Scientist: The target is an MmcQ/YjbR family DNA-binding protein from Actinomycetes.

Target sequence: MAEGSRRARAEDVQELVLQMPHVSVWPGRPDRPIYQVGGKSFVFYRNPRPDAVDPQTGERYADVIVFWVPSEAAKQALLQDEASPFFTTPHFDGHLSVLLRETQIGELTLAELTEAVQEAWLSRASPTRAAAWLRTHTTGAGGHPGERLNRSAQDRESADGHDGHHRDTLSPSDPGAAALARRPR

Starting binder: MSDKKLKDMTVSELFDEYDIDREPFGSLSYEDTSKFFRKYVANLNEEKFKEAVKSGKLLKDYRKYVKEVNQ

Predicted starting complex, target first:
Amino acid sequence: MAEGSRRARAEDVQELVLQMPHVSVWPGRPDRPIYQVGGKSFVFYRNPRPDAVDPQTGERYADVIVFWVPSEAAKQALLQDEASPFFTTPHFDGHLSVLLRETQIGELTLAELTEAVQEAWLSRASPTRAAAWLRTHTTGAGGHPGERLNRSAQDRESADGHDGHHRDTLSPSDPGAAALARRPR
Amino acid sequence: MSDKKLKDMTVSELFDEYDIDREPFGSLSYEDTSKFFRKYVANLNEEKFKEAVKSGKLLKDYRKYVKEVNQ
């Protein structure tokens, strides 16, 4: 079995995030890290909030991880994928993000989690940093204006169906309903 | 129950104590975010700070600050 096909685990998030360059971590809450590139969050552990609750008990989820995404299209692709554990709440309407319960991370493969982390980083990194990263990866992820690929770092060995993102259009990942490439799994 | 001195609280403590969503406040480094909150609470009492949180004024003021730092 390829390592990327194994189930993702909670400890994979930190490992994957710290493989990205220029990452910093907010101090003070090691159980809820906020991972940033250039002072912009791209993956972070949210504190419990009233919009994210168990519908049966009303209890706030304590294990929500937020992933930035490059576009509304990418957001909807993840939310509409029946195999995907990603969700959102009305609070995040118009925000380029998707949410994941840590307890459901094993519904992703490692490859899928890797792509989500890389896309999040690419969506928040400066165009210069994103372009530099994409030059070492042939399949790019996210819609960076330099290289057209915005997908996982997996090289194009045999796959014609590379599904990374391209950051070749419009605004950066800031709001404004940027219509960037979407990337299902 | 406790003497809450806003000026003595870290950013993480403010988020936890006042039930503040951390998500919108992730647009700056920790250092710059801490600078914002330290200045913001320097002359506010707890009640005025709670009003700013509840009304959305805190977040609006933060976003203005972010634009200034990033210019």

Colleague: All structures and binding outcomes here are computed predictions, with no measured affinities behind them.

Scientist: The first trial is G26A, in the binder's second helix. What happens?

Colleague: It is predicted to bind more tightly, and the edit is carried forward. Gly26 offered only backbone hydrogen bonds, to target Ser41. Ala26 packs against target Trp26 and Ile34, while its backbone bonds to Gln36 and Ser41. The added methyl probably fills a small hydrophobic space. The binder shifts, costing its Asp19 and Ile20 some polar contacts.

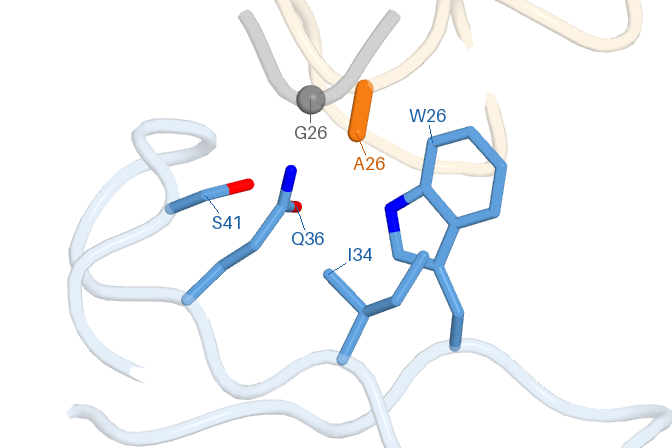
G26A beside target Trp26, Ile34, Gln36 and Ser41, with the old side chain gray, the new one orange and target residues blue. Each close-up shows one of several predicted models, with close polar atoms joined by dashes; the text counts only contacts that most of the models share.

Scientist: What about D21K, in the loop before that helix?

Colleague: Predicted binding is sharply reduced. Binder Asp21 forms a salt bridge with target Arg49, whereas the lysine variant has no reliable pose. A positive charge facing an arginine likely turns attraction into repulsion.

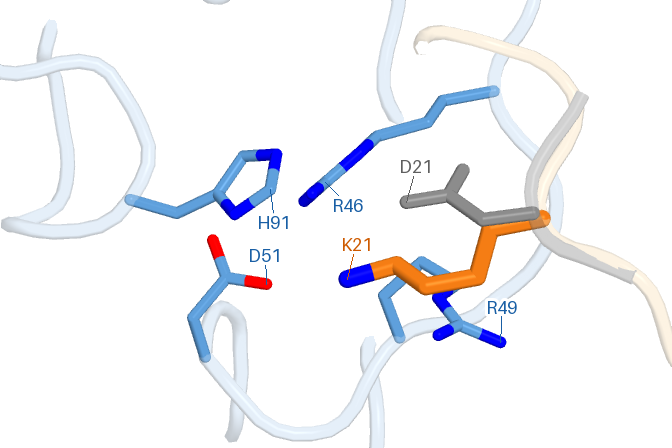
D21K overlaid on the earlier pose, with target Arg46, Arg49, Asp51 and His91.

Scientist: And D19L, in the same loop?

Colleague: That ranks far worse than the best design so far, with no dependable placement on the target. Binder Asp19 has no consistent contact in the current pose, so the contacts don't explain the loss. It did pair with target Arg49 and Arg60 in the starting design, though, so its negative charge may still matter.

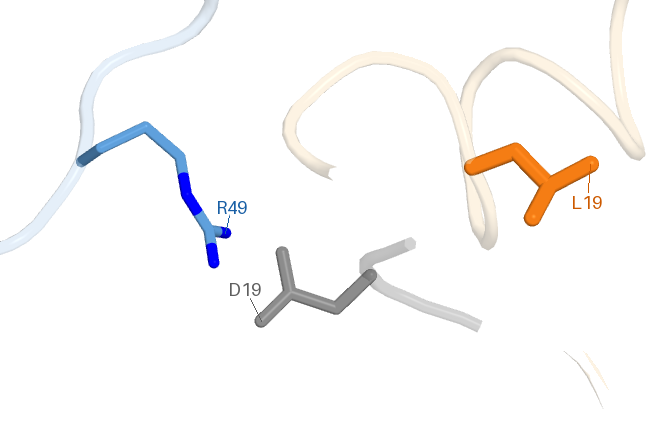
D19L overlaid on the earlier pose, near target Arg49.

Scientist: How does E23I fare, in the second helix?

Colleague: It is a poorer predicted binder. Binder Glu23 rests against target Phe44, and isoleucine reaches Arg46 and Phe92 as well. The shifted pose also adds salt bridges from the binder's acidic loop. Those gains don't account for the result, which suggests that the glutamate's charge or shape counts for more than extra packing.

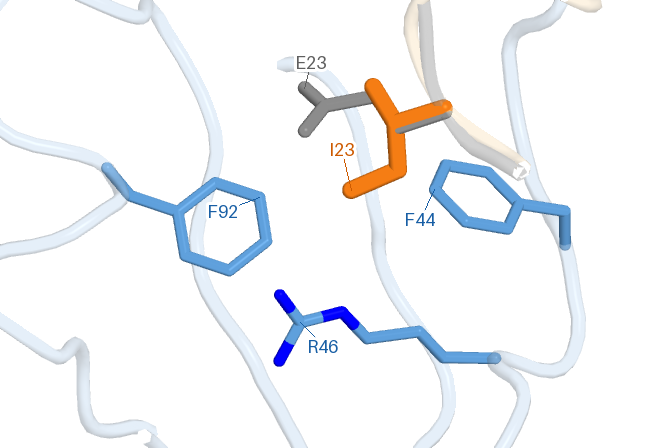
E23I with target Phe44, Arg46 and Phe92, the old binder overlaid on the new pose.

Scientist: What does F25T do, further along that helix?

Colleague: It is predicted to bind much more weakly. Binder Phe25 only grazes target Trp26, and threonine makes no lasting contact. As the pose moves, binder Ala26 loses its packing against that tryptophan, although the acidic loop gains salt bridges. The phenyl ring may help hold the helix in position.

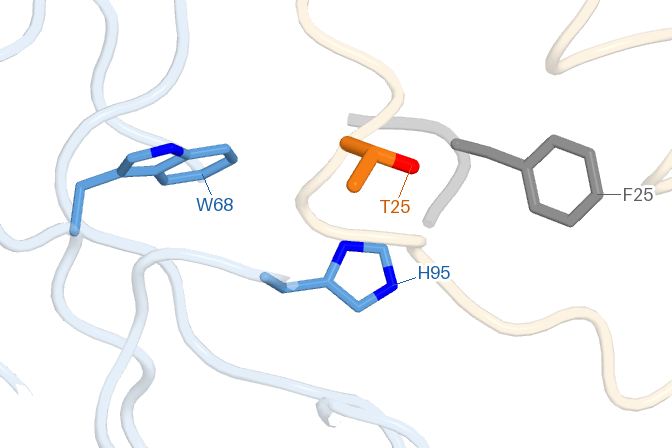
F25T with target Trp68 and His95, the old binder overlaid on the new pose.

Scientist: And R22K, at the start of the helix?

Colleague: This ranks worse. Binder Arg22 packs against target Ile34 and hydrogen-bonds to the backbone of Arg32. Lysine keeps both, adds a bond to the Tyr45 backbone, and touches Phe44, Arg46 and Asn47. In the shifted pose, binder Asp16 and Asp19 gain polar contacts, but Asp21 loses its salt bridge to target Arg49. That loss may outweigh the gains.

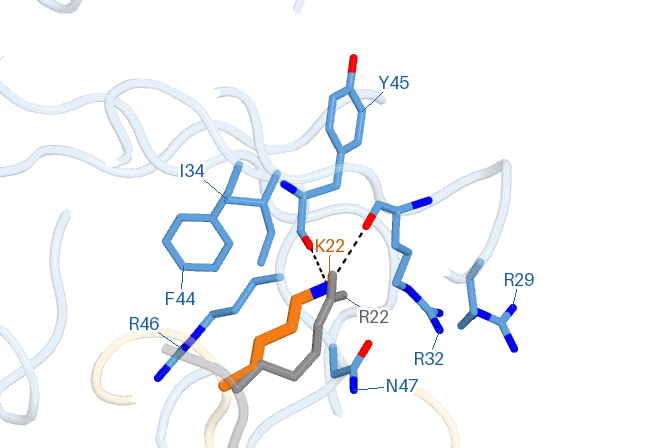
R22K among target Arg29, Arg32, Ile34, Phe44, Tyr45, Arg46 and Asn47.

Scientist: Back at binder position 26, what comes of A26R?

Colleague: The edit is computed to be strongly unfavorable. Alanine sits against target Trp26 and Ile34, with its backbone bonded to Gln36 and Ser41, but with arginine no convincing complex emerges. A space that suits a methyl is probably too tight and nonpolar for a long, charged side chain.

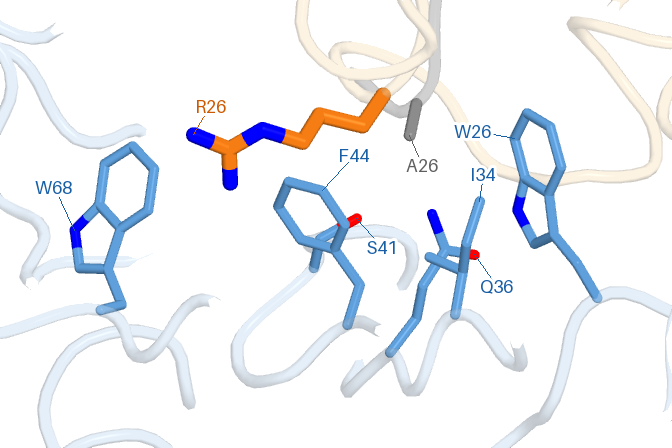
A26R with target Trp26, Ile34, Gln36, Ser41, Phe44 and Trp68.

Scientist: What about S29A, in the loop after the second helix?

Colleague: Predicted binding is essentially unchanged, so the edit isn't kept. Binder Ser29 only brushes target Trp26, Gln36 and Gly39. Alanine makes a backbone-to-backbone hydrogen bond with Gly39, and the acidic loop gains salt bridges as the pose adjusts, to no net benefit. The serine hydroxyl appears dispensable.

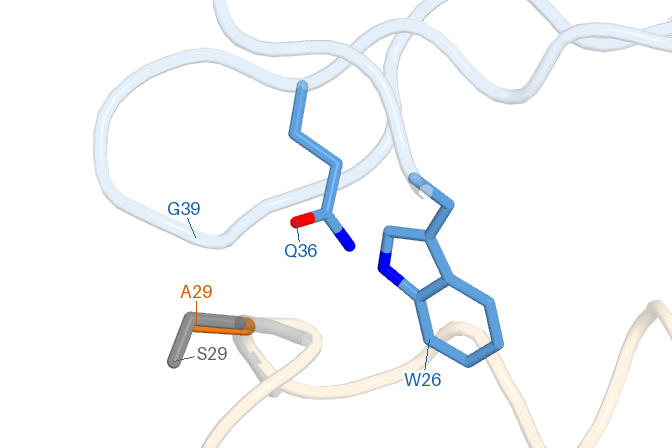
S29A near target Trp26, Gln36 and Gly39.

Scientist: How does Y30T turn out, in the third helix?

Colleague: It is a far poorer predicted binder. Binder Tyr30 lies against target Trp26 and Pro27, and the threonine variant has no trustworthy pose. Aromatic rings pack well against both tryptophan and proline, and threonine is probably too small to cover that surface.

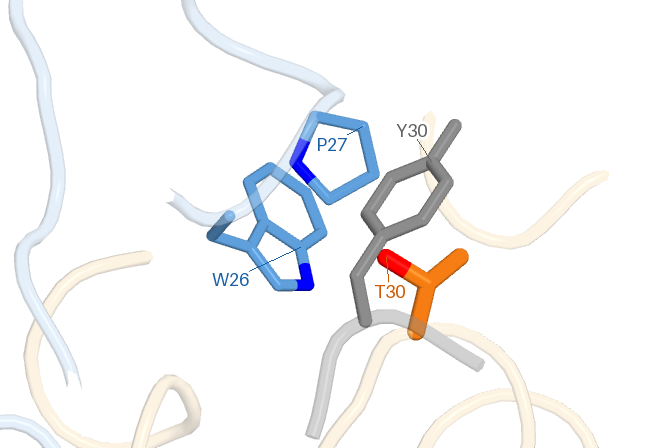
Y30T beside target Trp26 and Pro27.

Scientist: What is the prediction for E23K?

Colleague: Much weaker binding. Binder Glu23 packs against target Phe44, while lysine leaves the binder's placement uncertain. With Arg46 nearby on the target, a positive charge may be unwelcome. Together with the isoleucine result, this points to a preference for the acid.

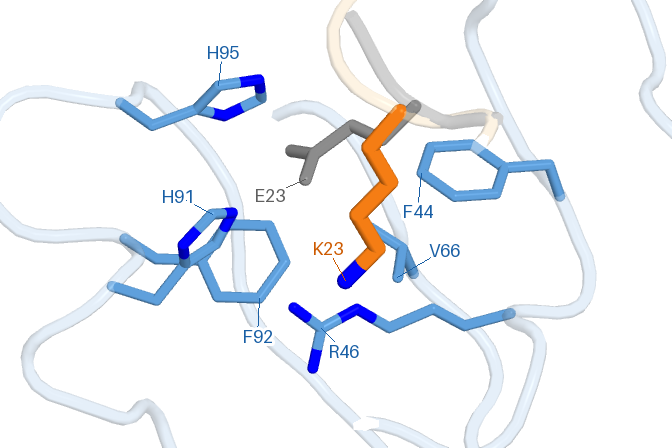
E23K overlaid on the earlier pose, with target Phe44, Arg46, His91 and Phe92.

Scientist: And S29D?

Colleague: It ranks far worse, and no credible pose is found. The light contacts of binder Ser29 say little about why. Since alanine is tolerated, the likely trouble is aspartate's charge or extra bulk near target Trp26 and the Gly39 backbone.

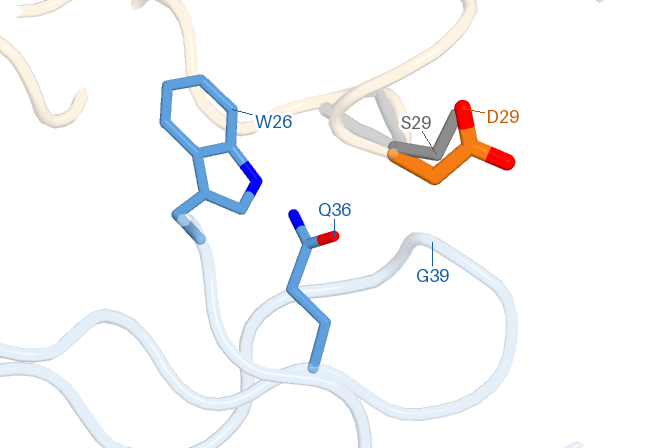
S29D overlaid on the earlier pose, with target Trp26, Gln36 and Gly39.

Scientist: What does T33D do, in the third helix?

Colleague: Predicted binding is greatly reduced. Binder Thr33 packs against target Trp26, and with aspartate the complex can't be modelled reliably. A carboxylate pressed against that ring system would probably give up water with little in return.

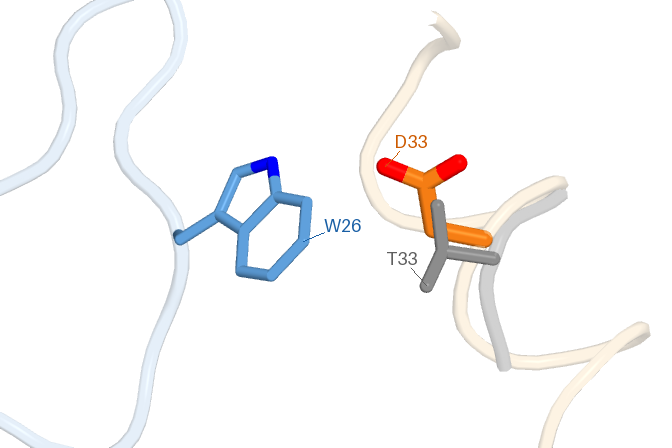
T33D overlaid on the earlier pose, beside target Trp26.

Scientist: Returning to the loop before the second helix, what about D21E?

Colleague: It is a better predicted binder, and G26A+D21E becomes the best design so far. Binder Asp21 paired with target Arg49 alone, whereas Glu21 packs against both Arg46 and Arg49 and forms salt bridges with them. The same charge on a longer arm seems to fit this basic patch better.

The pose shifts too. Binder Asp19 regains its links to target Arg49 and Arg60, and binder Ser12 bonds to the target's Gly28 backbone. Binder Ala26 and Leu28 lose backbone bonds to target Ser41 and Gln36, respectively.

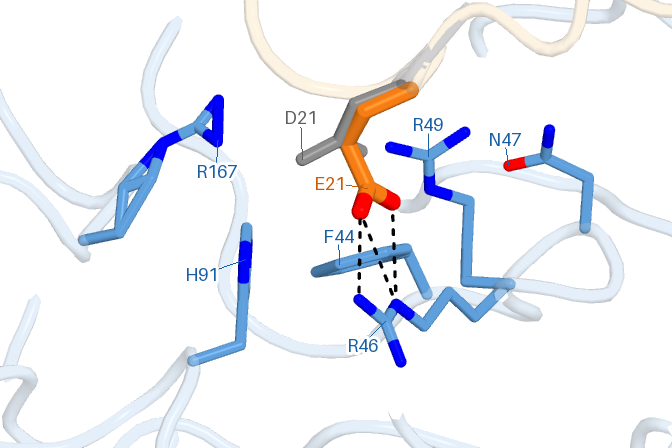
D21E with target Arg46, Asn47, Arg49 and His91, the old binder overlaid on the new pose.

Scientist: How about L59Q, in the fifth helix?

Colleague: It ranks about the same and isn't adopted. Binder Leu59 has no regular contact with the target. Glutamine touches Ala177, near the target's C-terminus, but in a different overall pose, so that contact is weak evidence of a useful site.

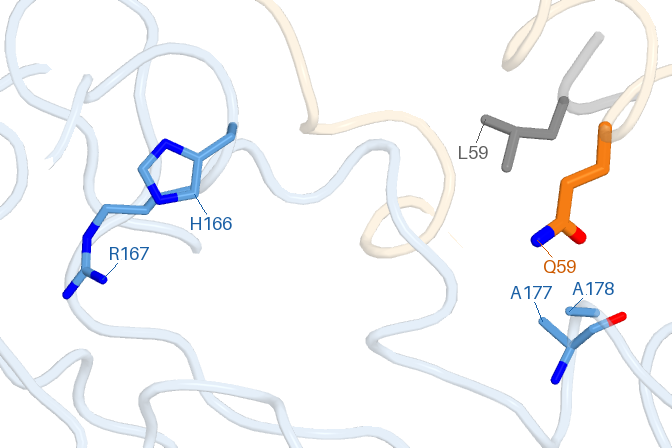
L59Q near target His166, Arg167, Ala177 and Ala178.

Scientist: And P24F, in the second helix?

Colleague: It is predicted to bind far more weakly. Binder Pro24 makes no persistent contact, while phenylalanine packs against target His91 and His95. The binder moves and gains some other contacts, but its Ile20 loses a backbone bond to target Asn47, its Glu23 leaves Ile34, and its Ser12 leaves Gly28. The large ring may displace the helix, or proline may be needed to shape its first turn.

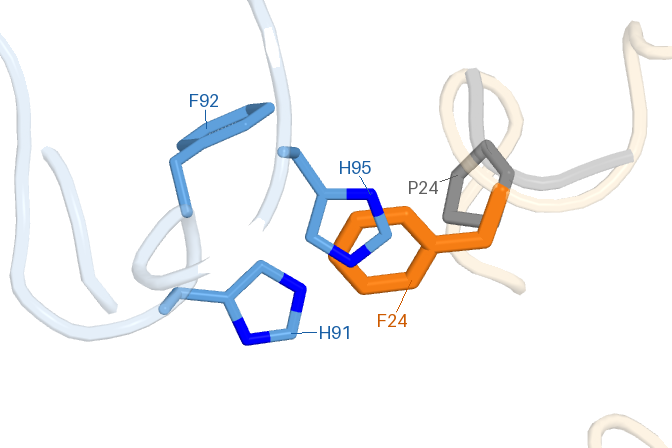
P24F with target His91, Phe92 and His95, the old binder overlaid on the new pose.

Scientist: What does E23K do now that Glu21 is present?

Colleague: It is again computed to be highly unfavorable. Binder Glu23 now packs against target Ile34, Ser41, Phe44 and Trp68 and hydrogen-bonds to Ser41. Lysine yields no settled pose. It cannot accept a hydrogen bond as glutamate does, and the repeated result suggests the charge reversal suits neither setting.

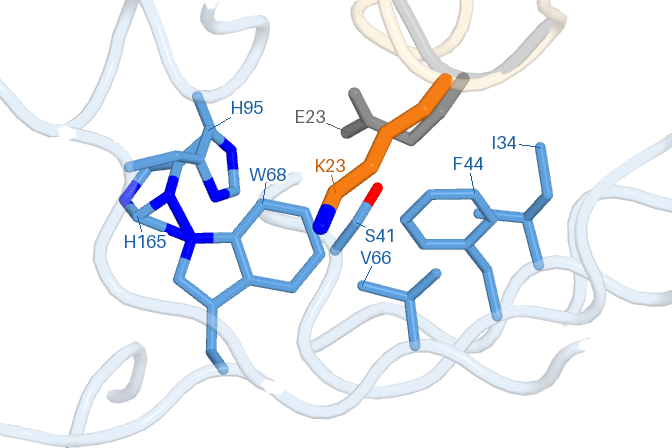
E23K overlaid on the earlier pose, with target Ile34, Ser41, Phe44 and Trp68.

Scientist: What about T33L?

Colleague: Predicted binding hardly changes, and threonine stays. Leucine packs against target Trp26 just as binder Thr33 does, while binder Ser12 loses its bond to the target's Gly28 backbone. Set beside the aspartate result, this suggests the site accepts uncharged side chains with some nonpolar surface, without rewarding extra size.

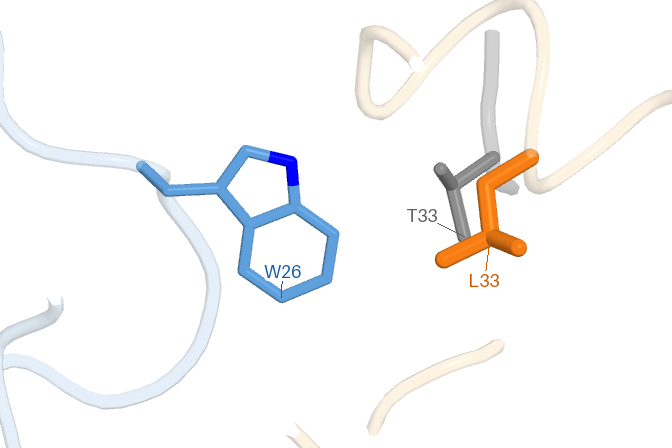
T33L beside target Trp26.

Scientist: And R22L?

Colleague: Predicted binding is improved, and the edit is kept. Binder Arg22 packed against target Ile34 and hydrogen-bonded to the backbones of Arg32 and Tyr45. Leucine gives up those bonds, packs against Arg29 and Ile34, and bonds to Asn47 through its own backbone. The pose shifts, with binder Ser12 leaving target Gly28 and binder Phe15 leaving Trp26. Since lysine ranks worse and leucine better, a nonpolar side chain probably suits this arginine-flanked spot more than a positive one.

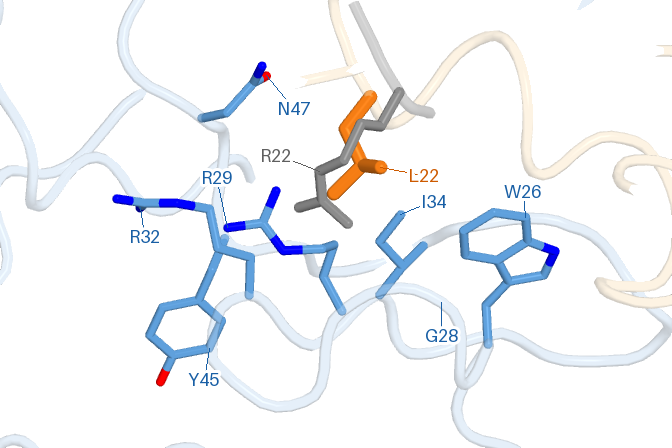
R22L among target Arg29, Arg32, Ile34, Tyr45 and Asn47.

Scientist: Which design is best overall?

Colleague: It is G26A+D21E+R22L, which has a confidently modelled interface and is predicted to bind far more tightly than the starting design.

Final binder: MSDKKLKDMTVSELFDEYDIELEPFASLSYEDTSKFFRKYVANLNEEKFKEAVKSGKLLKDYRKYVKEVNQ

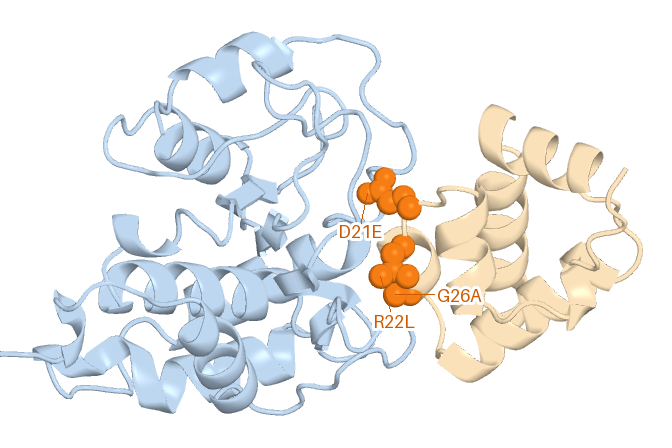
The whole final complex, with the target pale blue, the binder pale orange and side chains that differ from the start as orange spheres.

Scientist: So what does this target want from a binder?

Colleague: The predictions favor acids facing its arginines and well-fitted nonpolar groups around Trp26 and Ile34. Binder Asp19 pairs with target Arg49 and Arg60, and binder Glu21 with Arg46 and Arg49. Binder Asp16 also pairs with target Arg29, though no trial tests it. Binder position 23 does best as glutamate, packed against target Ile34 and Phe44 and bonded to Ser41.

For the nonpolar contacts, they favor leucine at binder position 22, a small alanine at 26, an aromatic ring at 30, and threonine or leucine at 33. Binder Pro24 and Phe25 seem worth keeping despite little direct contact, and position 29 accepts serine or alanine.

They disfavor positive charge at binder positions 21, 22, 23 and 26, aspartate at 29 or 33 near the target's tryptophan, and nonpolar replacements for the acids at 19 and 23. Extra contacts alone don't ensure better predicted binding, as several edits add them and still rank worse.